Target, a DUF4440 domain-containing protein from Bacteroidota: MTKTIFICLYFICILCSCNTTPDPAQIDKWKQEIVNAEHAFAKLVSEEGIHKGFTTFAADDAVLMRNNQFIAGKSAIDTLYNGTNATNLQWAPDFVDVSASGDLGYTYGSFTVTSVDSTGNTIENRGVFHTVWQRQADGTWKYVWD

Starting antibody Fv, numbered sequentially along each chain: VH: EVQLVQSGAEVKKPGASVKVSCKASGYIIYLKILYWVRQAPGQGLEWIGEISPGDGKANFNEKFKSRATLTVDTSTSTAYLELSSLRSEDTAVYYCARDYNFGYWGQGTLVTVSS VL: DIQMTQSPSSLSASVGDRVTITCKASQNINLLLAWFQQKPGKAPKGLIRSAAILESGVPSRFSGSGSGTDFTLTISSLQPEDFATYYCQQQRKTPWTFGQGTKVEIK

Backbone model:
Amino acid sequence: MTKTIFICLYFICILCSCNTTPDPAQIDKWKQEIVNAEHAFAKLVSEEGIHKGFTTFAADDAVLMRNNQFIAGKSAIDTLYNGTNATNLQWAPDFVDVSASGDLGYTYGSFTVTSVDSTGNTIENRGVFHTVWQRQADGTWKYVWD
Amino acid sequence: EVQLVQSGAEVKKPGASVKVSCKASGYIIYLKILYWVRQAPGQGLEWIGEISPGDGKANFNEKFKSRATLTVDTSTSTAYLELSSLRSEDTAVYYCARDYNFGYWGQGTLVTVSS
Amino acid sequence: DIQMTQSPSSLSASVGDRVTITCKASQNINLLLAWFQQKPGKAPKGLIRSAAILESGVPSRFSGSGSGTDFTLTISSLQPEDFATYYCQQQRKTPWTFGQGTKVEIK
Repeated sequence: MTKTIFICLYFICILCSCNTTPDPAQIDKWKQEIVNAEHAFAKLVSEEGIHKGFTTFAADDAVLMRNNQFIAGKSAIDTLYNGTNATNLQWAPDFVDVSASGDLGYTYGSFTVTSVDSTGNTIENRGVFHTVWQRQADGTWKYVWD
Repeated sequence: EVQLVQSGAEVKKPGASVKVSCKASGYIIYLKILYWVRQAPGQGLEWIGEISPGDGKANFNEKFKSRATLTVDTSTSTAYLELSSLRSEDTAVYYCARDYNFGYWGQGTLVTVSS
Repeated sequence: DIQMTQSPSSLSASVGDRVTITCKASQNINLLLAWFQQKPGKAPKGLIRSAAILESGVPSRFSGSGSGTDFTLTISSLQPEDFATYYCQQQRKTPWTFGQGTKVEIK
């Protein structure tokens, strides 16, 4: 009766830990791209109005939060602003950050809306914005939350 | 604490080029659009153009488009206006300004073009 | 291009006078007009944005009004420090054009 002794070899799987920390220059490039998108968004609103701007820069699944309600999807955003030609909304970002993978980023800052009240007086409303940006397959940025 | 500090006065001959610098401090330069405006002696203000510092995309008043170049070096937080093929009518104080409301201005750079 | 025309080009007034400067745009610019003050040897300083909104730190004797194409800057009681040149600027679309300026001289 021959007993065969099997030696259990421990296979040490040396997992080559690749550094996944992104290049700081690449992170900075993505941040600049998001801010450029924010500036282009604000410029389009200023020149052609809220409807054109918010529809152009919306991702298909973008969500606006307005009056404590969700306006979900680009079609709903288009409907919300249809017939709205206001150009009196202005903003620029004070902050930007981006994910390590460059797929999402966000900005915040202040905005100003100037209007005329029911008595004919000019009023200014100021607030803060927080916009989440998503990088598209073509490398452009669209907002997914505003 | 936002400051825009411009380079010193320049004297140039017709046909030369000038490069005016605008160093930004108190914020990250690519967060805000920068504008360039000039003022001839005894005259009004004239918008030259603007630059989005993050991508270097510039828009110009058509009057200057063929002769003006706007650049930004984000590593030094410095914007530049270069104006080529100078003429005597380009004698002016050149200003940089920041943001959509022109809320911050540099101190101005006198460029004198004399034959 | 949107042309901006100021009137008058200059004026002389006494301390305490009410001064009115007008600005006319060649196209409708809604409320997108700013007023700037410039003293000799200095950069322009924002006074009024959006036709009527005073910038921070601007004295209440300054006011702006108008919409569309016709705009007014008013100084209700002129002070010695108000000796300056005043510019309107449209902020509706590029090129960002200025009025030619109004020089206010104190008698």

All structures and binding effects here were computed rather than measured, and may be mistaken.

## Step 1: heavy-chain Lys32His + Asp55Tyr

In CDR-H1, Lys32 formed a salt bridge with target Asp94 and a hydrogen bond to the backbone of target Pro93. Asp55, in CDR-H2, rested against target Asn36.

The double mutant was predicted to bind far more weakly, and the starting design remained the incumbent. The complex could not be modelled reliably. Losing the salt bridge or crowding the target with tyrosine could have been responsible, but the two effects could not be separated.

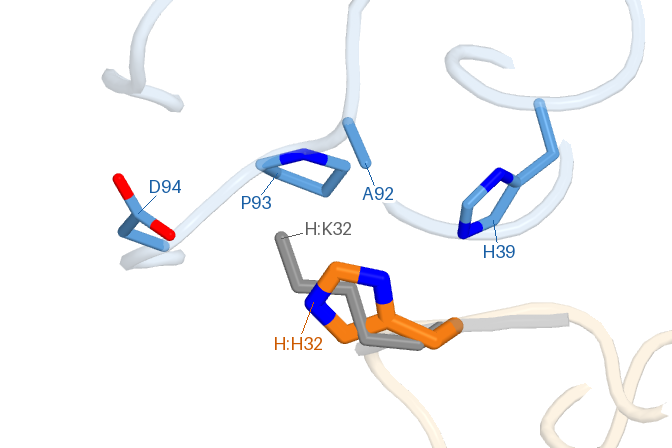
Heavy-chain Lys32His near target His39, Pro93 and Asp94, with the old side chain gray, the new one orange and target residues blue. These views use one predicted model apiece and draw its polar contacts as dashes; the text follows the consensus of the predictions, so the two can differ.

## Step 2: heavy-chain Ser52Leu

Ser52, in CDR-H2, made a hydrogen bond to Asn36 on a target helix.

With leucine, the design was predicted to bind more tightly and became the incumbent. Leu52 lay against target Asn36 and His39, and heavy-chain Leu31 gained contact with target Val96. Covering the helix with a larger nonpolar side chain was apparently worth more than the hydrogen bond.

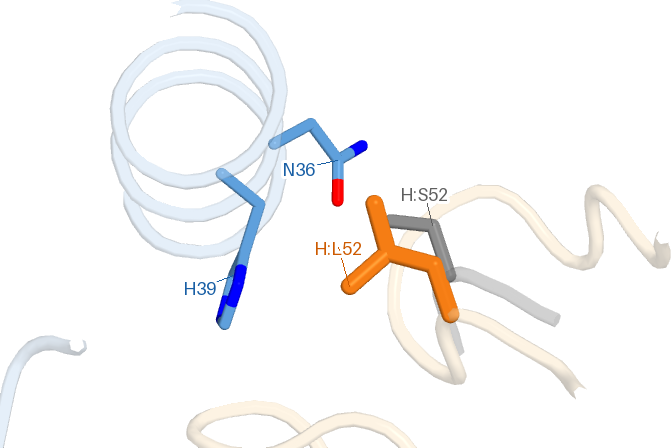
Heavy-chain Ser52Leu beside target Asn36 and His39.

## Step 3: light-chain Leu32Tyr

Leu32, in CDR-L1, touched Gln90 on a target strand.

Predicted binding was about the same, so the mutation was not kept. The tyrosine formed a hydrogen bond to the backbone of target Thr87, which may only have offset the lost packing.

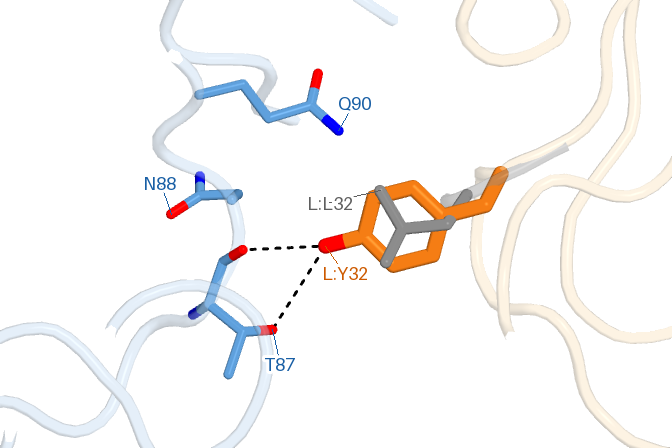
Light-chain Leu32Tyr with target Thr87, Asn88 and Gln90.

## Step 4: heavy-chain Asn101Pro

Asn101, in CDR-H3, had no consistent contact with the target.

The proline variant was predicted to bind more tightly and was carried forward. Proline had no lasting contact either. Elsewhere, heavy-chain Leu31 gained packing against target Pro93, while heavy-chain Tyr30 lost a hydrogen bond to target Asp28. These shifts did not clearly explain the gain. Proline restricts the backbone and may have steadied the loop carrying heavy-chain Tyr100, which did touch the target.

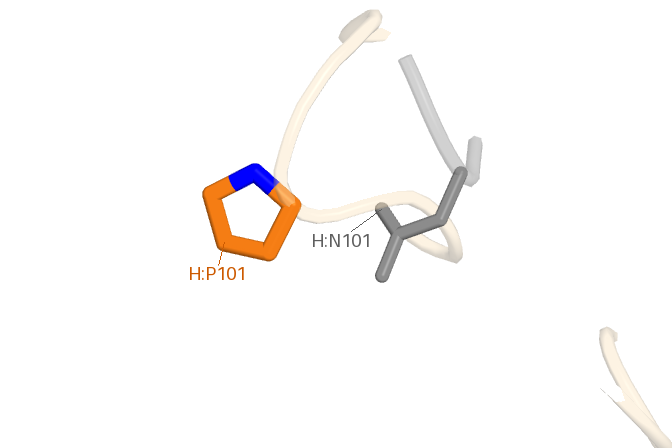
Heavy-chain Asn101Pro, with the old binder laid onto the new pose and no target residue near enough to draw.

## Step 5: heavy-chain Lys32Tyr

Lys32 still bonded to target Asp94 and the Pro93 backbone, and this time it was mutated alone.

The variant was predicted to bind far more weakly and was dropped. No dependable binding geometry emerged. Tyrosine cannot supply the positive charge that paired with the aspartate, and its ring may also have fitted poorly. A similar loss could have contributed in step 1.

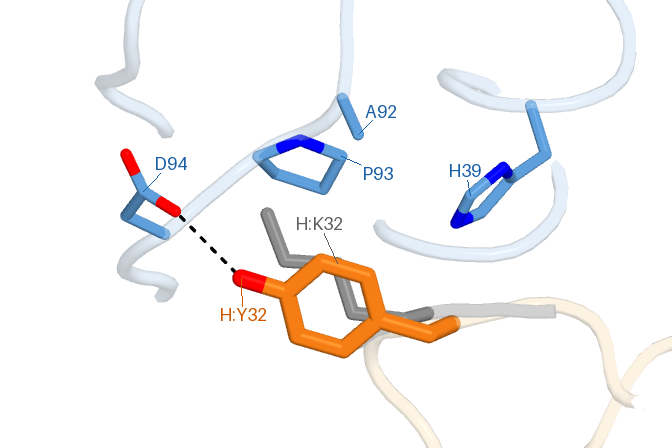
Heavy-chain Lys32Tyr near target His39, Ala92, Pro93 and Asp94.

## Step 6: heavy-chain Asp55Thr

In the incumbent, Asp55 only grazed Gln32 and Asn36 on the target helix.

Threonine gave a design predicted to bind far more weakly, so aspartate stayed. The variant could not be placed on the target with confidence, and the faint original contacts did not explain so large a loss. Aspartate may have supported the CDR-H2 turn or provided a useful charge.

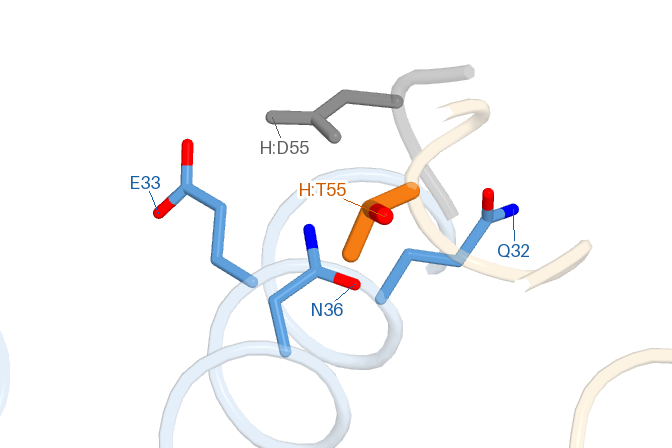
Heavy-chain Asp55Thr, with the variant laid onto the earlier design's pose beside target Gln32, Glu33 and Asn36.

## Step 7: heavy-chain Leu52Asn

Leu52 was by now in only light contact with target Asn36 and His39.

The asparagine variant was set aside, as it was predicted to bind far more weakly. It formed a hydrogen bond to target Asn36, as the original serine had. Because asparagine is close to leucine in size, the result suggested that nonpolar character mattered here. A polar group must shed water to bind, and a hydrogen bond may not repay that cost.

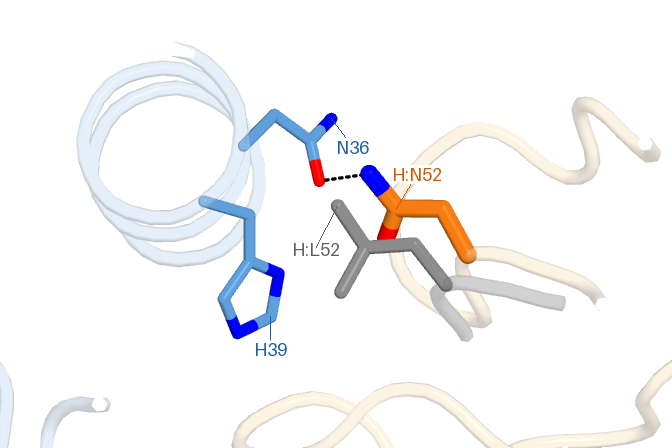
Heavy-chain Leu52Asn next to target Asn36 and His39.

## Step 8: heavy-chain Lys32Arg + Leu52Ser

Lys32 held target Asp94 and the Pro93 backbone, while Leu52 brushed target Asn36 and His39.

With both mutations, the antibody was predicted to bind far more weakly, and the incumbent stood. Arg32 kept lysine's interactions and added packing against target Ala92, whereas Ser52 scarcely reached target Asn36. Heavy-chain Tyr30 regained its hydrogen bond to target Asp28, but heavy-chain Tyr100 lost contact with target Trp91 and Ala92. Reversing step 2 probably contributed, although arginine was never tested alone and could have shared the blame.

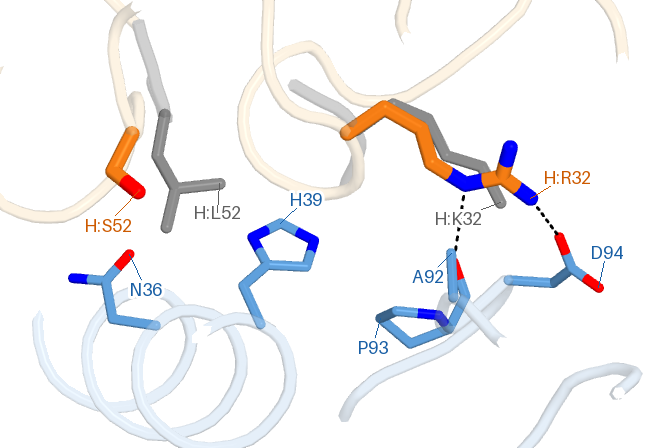
Heavy-chain Lys32Arg + Leu52Ser with target Asn36, His39, Ala92, Pro93 and Asp94.

## Step 9: heavy-chain Leu31Lys

Leu31, in CDR-H1, lay along target Pro93, Asp94, Phe95 and Val96, and its backbone formed a hydrogen bond with target His39.

Carrying lysine, the design was predicted to bind far more weakly and was discarded. Its modelled position was too uncertain to assign contacts. This largely nonpolar patch probably could not accommodate a charged side chain, even with target Asp94 nearby.

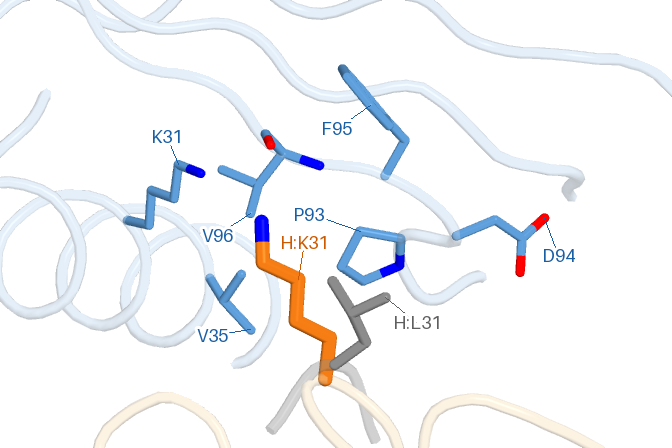
Heavy-chain Leu31Lys, with the variant laid onto the earlier design's pose near target Lys31, Val35 and Pro93 to Val96.

## Step 10: light-chain Trp96Tyr

Trp96, in CDR-L3, made no persistent contact with the target.

The mutant was predicted to bind more tightly and took over as the incumbent. Tyr96 formed a hydrogen bond to target Lys43, which also gained a salt bridge with heavy-chain Asp99. The backbone of light-chain Leu31 added a hydrogen bond to target Asn88. Unlike tryptophan, tyrosine has a hydroxyl that can accept a hydrogen bond, and it likely helped build a polar site around the lysine.

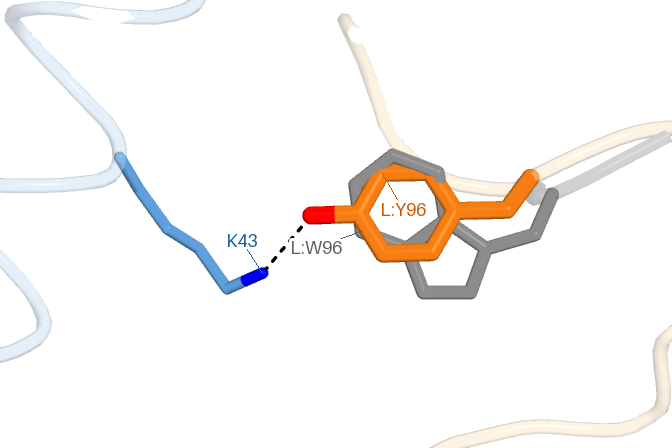
Light-chain Trp96Tyr and target Lys43.

## Step 11: light-chain Leu31Val

In CDR-L1, Leu31 covered target Asn88, Thr114, Ser115 and Val116, with its backbone hydrogen-bonded to that asparagine.

The valine design was predicted to bind more weakly, so leucine was retained. Val31 reached only target Thr114. Heavy-chain Tyr30 gained contact with target Lys31, but the salt bridge from heavy-chain Asp99 disappeared. Light-chain Leu32 also lost contact with target Asn88, and light-chain Arg92 lost a hydrogen bond to target Ser46. Valine was probably too short to span these strands.

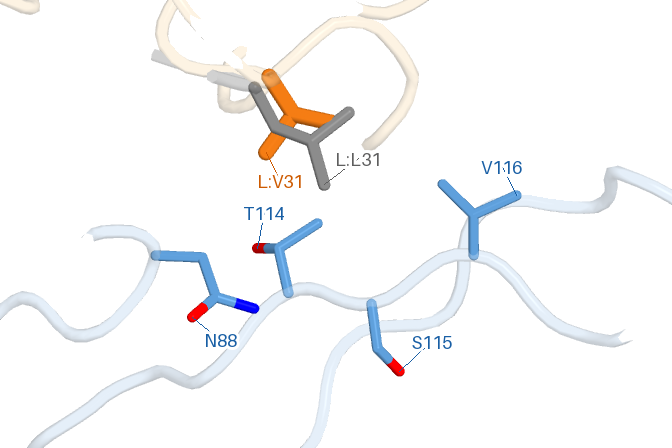
Light-chain Leu31Val with target Asn88, Thr114, Ser115 and Val116.

## Step 12: heavy-chain Ile29Phe + light-chain Leu32Tyr

Heavy-chain Ile29, in CDR-H1, had no regular target contact. Light-chain Leu32 sat against target Asn88 and Gln90.

The double mutant was predicted to bind more tightly, and both mutations were kept. Phe29 likewise had no regular contact, while Tyr32 packed against target Ser46, Asn88 and Gln90 and hydrogen-bonded to the Leu89 backbone. Heavy-chain Leu31 exchanged target Phe95 for Val35, heavy-chain Tyr100 reached target Phe111, and light-chain Asn30 met target Ala86. Heavy-chain Tyr30 lost contact with target Gln32.

The tyrosine plausibly helped by bridging helix and strand, yet it had made little difference in step 3. The gain could therefore have come from Phe29, from the pair, or from tyrosine fitting differently after the intervening mutations.

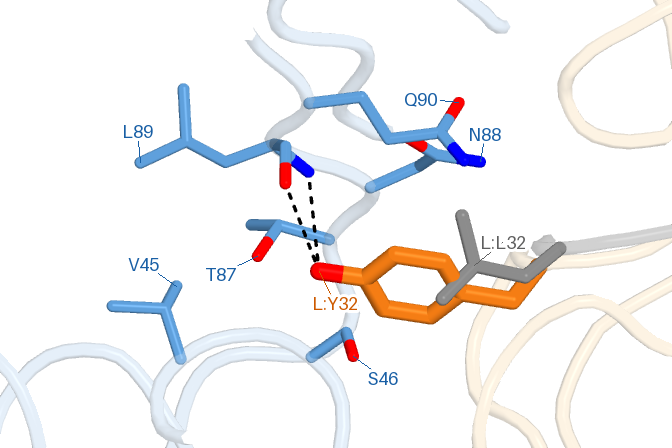
Light-chain Leu32Tyr among target Ser46, Asn88, Leu89 and Gln90.

## Step 13: heavy-chain Leu52Asn

In the new incumbent, Leu52 rested on target Val35, Asn36 and His39.

Once again the asparagine variant was predicted to bind far more weakly and was rejected. Asn52 hydrogen-bonded to target Asn36, while heavy-chain Asp55 lost its own bond to that residue. Heavy-chain Asp99 and Tyr100 lost their links to target Lys43 and Phe111, respectively, though heavy-chain Tyr30 regained target Gln32. The repeat strengthened the inference that this part of the helix favored a nonpolar partner.

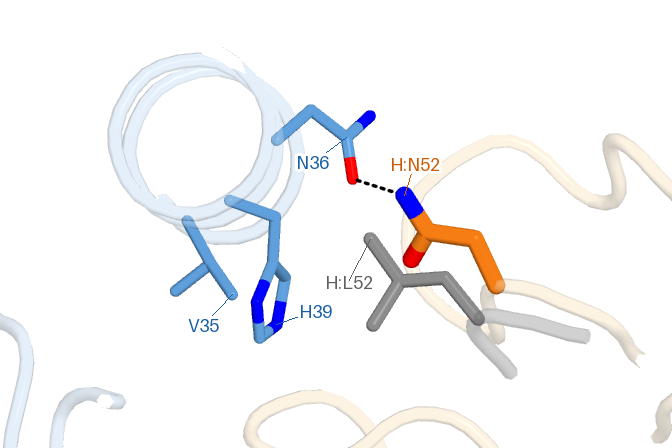
Heavy-chain Leu52Asn beside target Val35, Asn36 and His39.

## Step 14: light-chain Thr94Pro

Thr94, in CDR-L3, made only glancing contact with target Lys43 and Glu47.

The variant was predicted to bind about as tightly as the incumbent, which stayed. Pro94 just brushed target Glu47, and the salt bridge between heavy-chain Asp99 and target Lys43 was lost. Any benefit from a stiffer loop may have been cancelled by that loss.

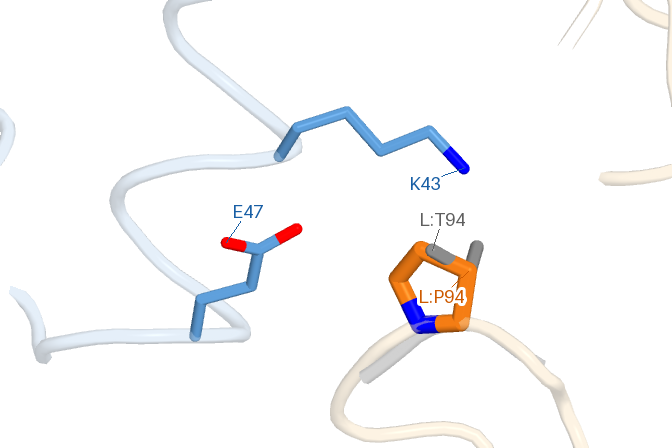
Light-chain Thr94Pro near target Lys43 and Glu47.

## The final design and the target's preferences

The best design was the incumbent from step 12, predicted to bind far more tightly than the start and with a confidently modelled interface. It carried heavy-chain Ile29Phe + Ser52Leu + Asn101Pro and light-chain Leu32Tyr + Trp96Tyr.

Final sequence: VH: EVQLVQSGAEVKKPGASVKVSCKASGYIFYLKILYWVRQAPGQGLEWIGEILPGDGKANFNEKFKSRATLTVDTSTSTAYLELSSLRSEDTAVYYCARDYPFGYWGQGTLVTVSS VL: DIQMTQSPSSLSASVGDRVTITCKASQNINLYLAWFQQKPGKAPKGLIRSAAILESGVPSRFSGSGSGTDFTLTISSLQPEDFATYYCQQQRKTPYTFGQGTKVEIK

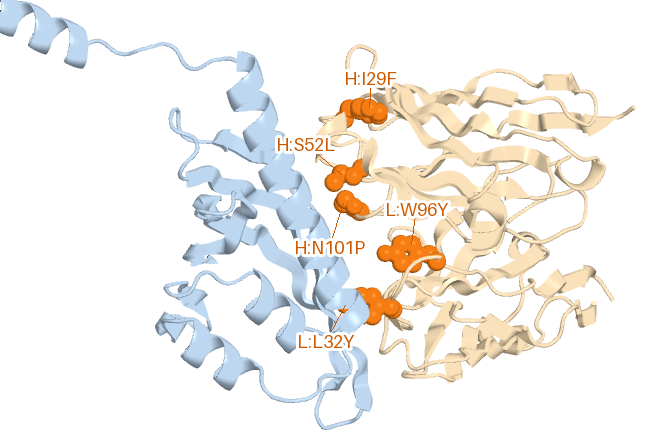
The whole final complex, with the target pale blue, the binder pale orange and side chains that differ from the start as orange spheres.

The predictions favored leucine at heavy-chain 52 against target Val35, Asn36 and His39, at heavy-chain 31 beside target Pro93, and at light-chain 31 across target Thr114 to Val116. They also favored partners for the target's charges: heavy-chain Lys32 for target Asp94, and light-chain Tyr96 for target Lys43, alongside the unmutated heavy-chain Glu50 and Asp99. Tyrosines at heavy-chain 100 and light-chain 32 covered the strand around target Gln90, although the former was never varied and the latter accompanied a gain only with heavy-chain Phe29. Heavy-chain Pro101 and Asp55 were preferred, possibly for loop shape.

The predictions argued against small polar residues at heavy-chain 52, lysine at heavy-chain 31, tyrosine at heavy-chain 32, threonine at heavy-chain 55 and a shorter side chain at light-chain 31. A new hydrogen bond alone was a poor guide to tighter predicted binding, especially when it replaced nonpolar packing.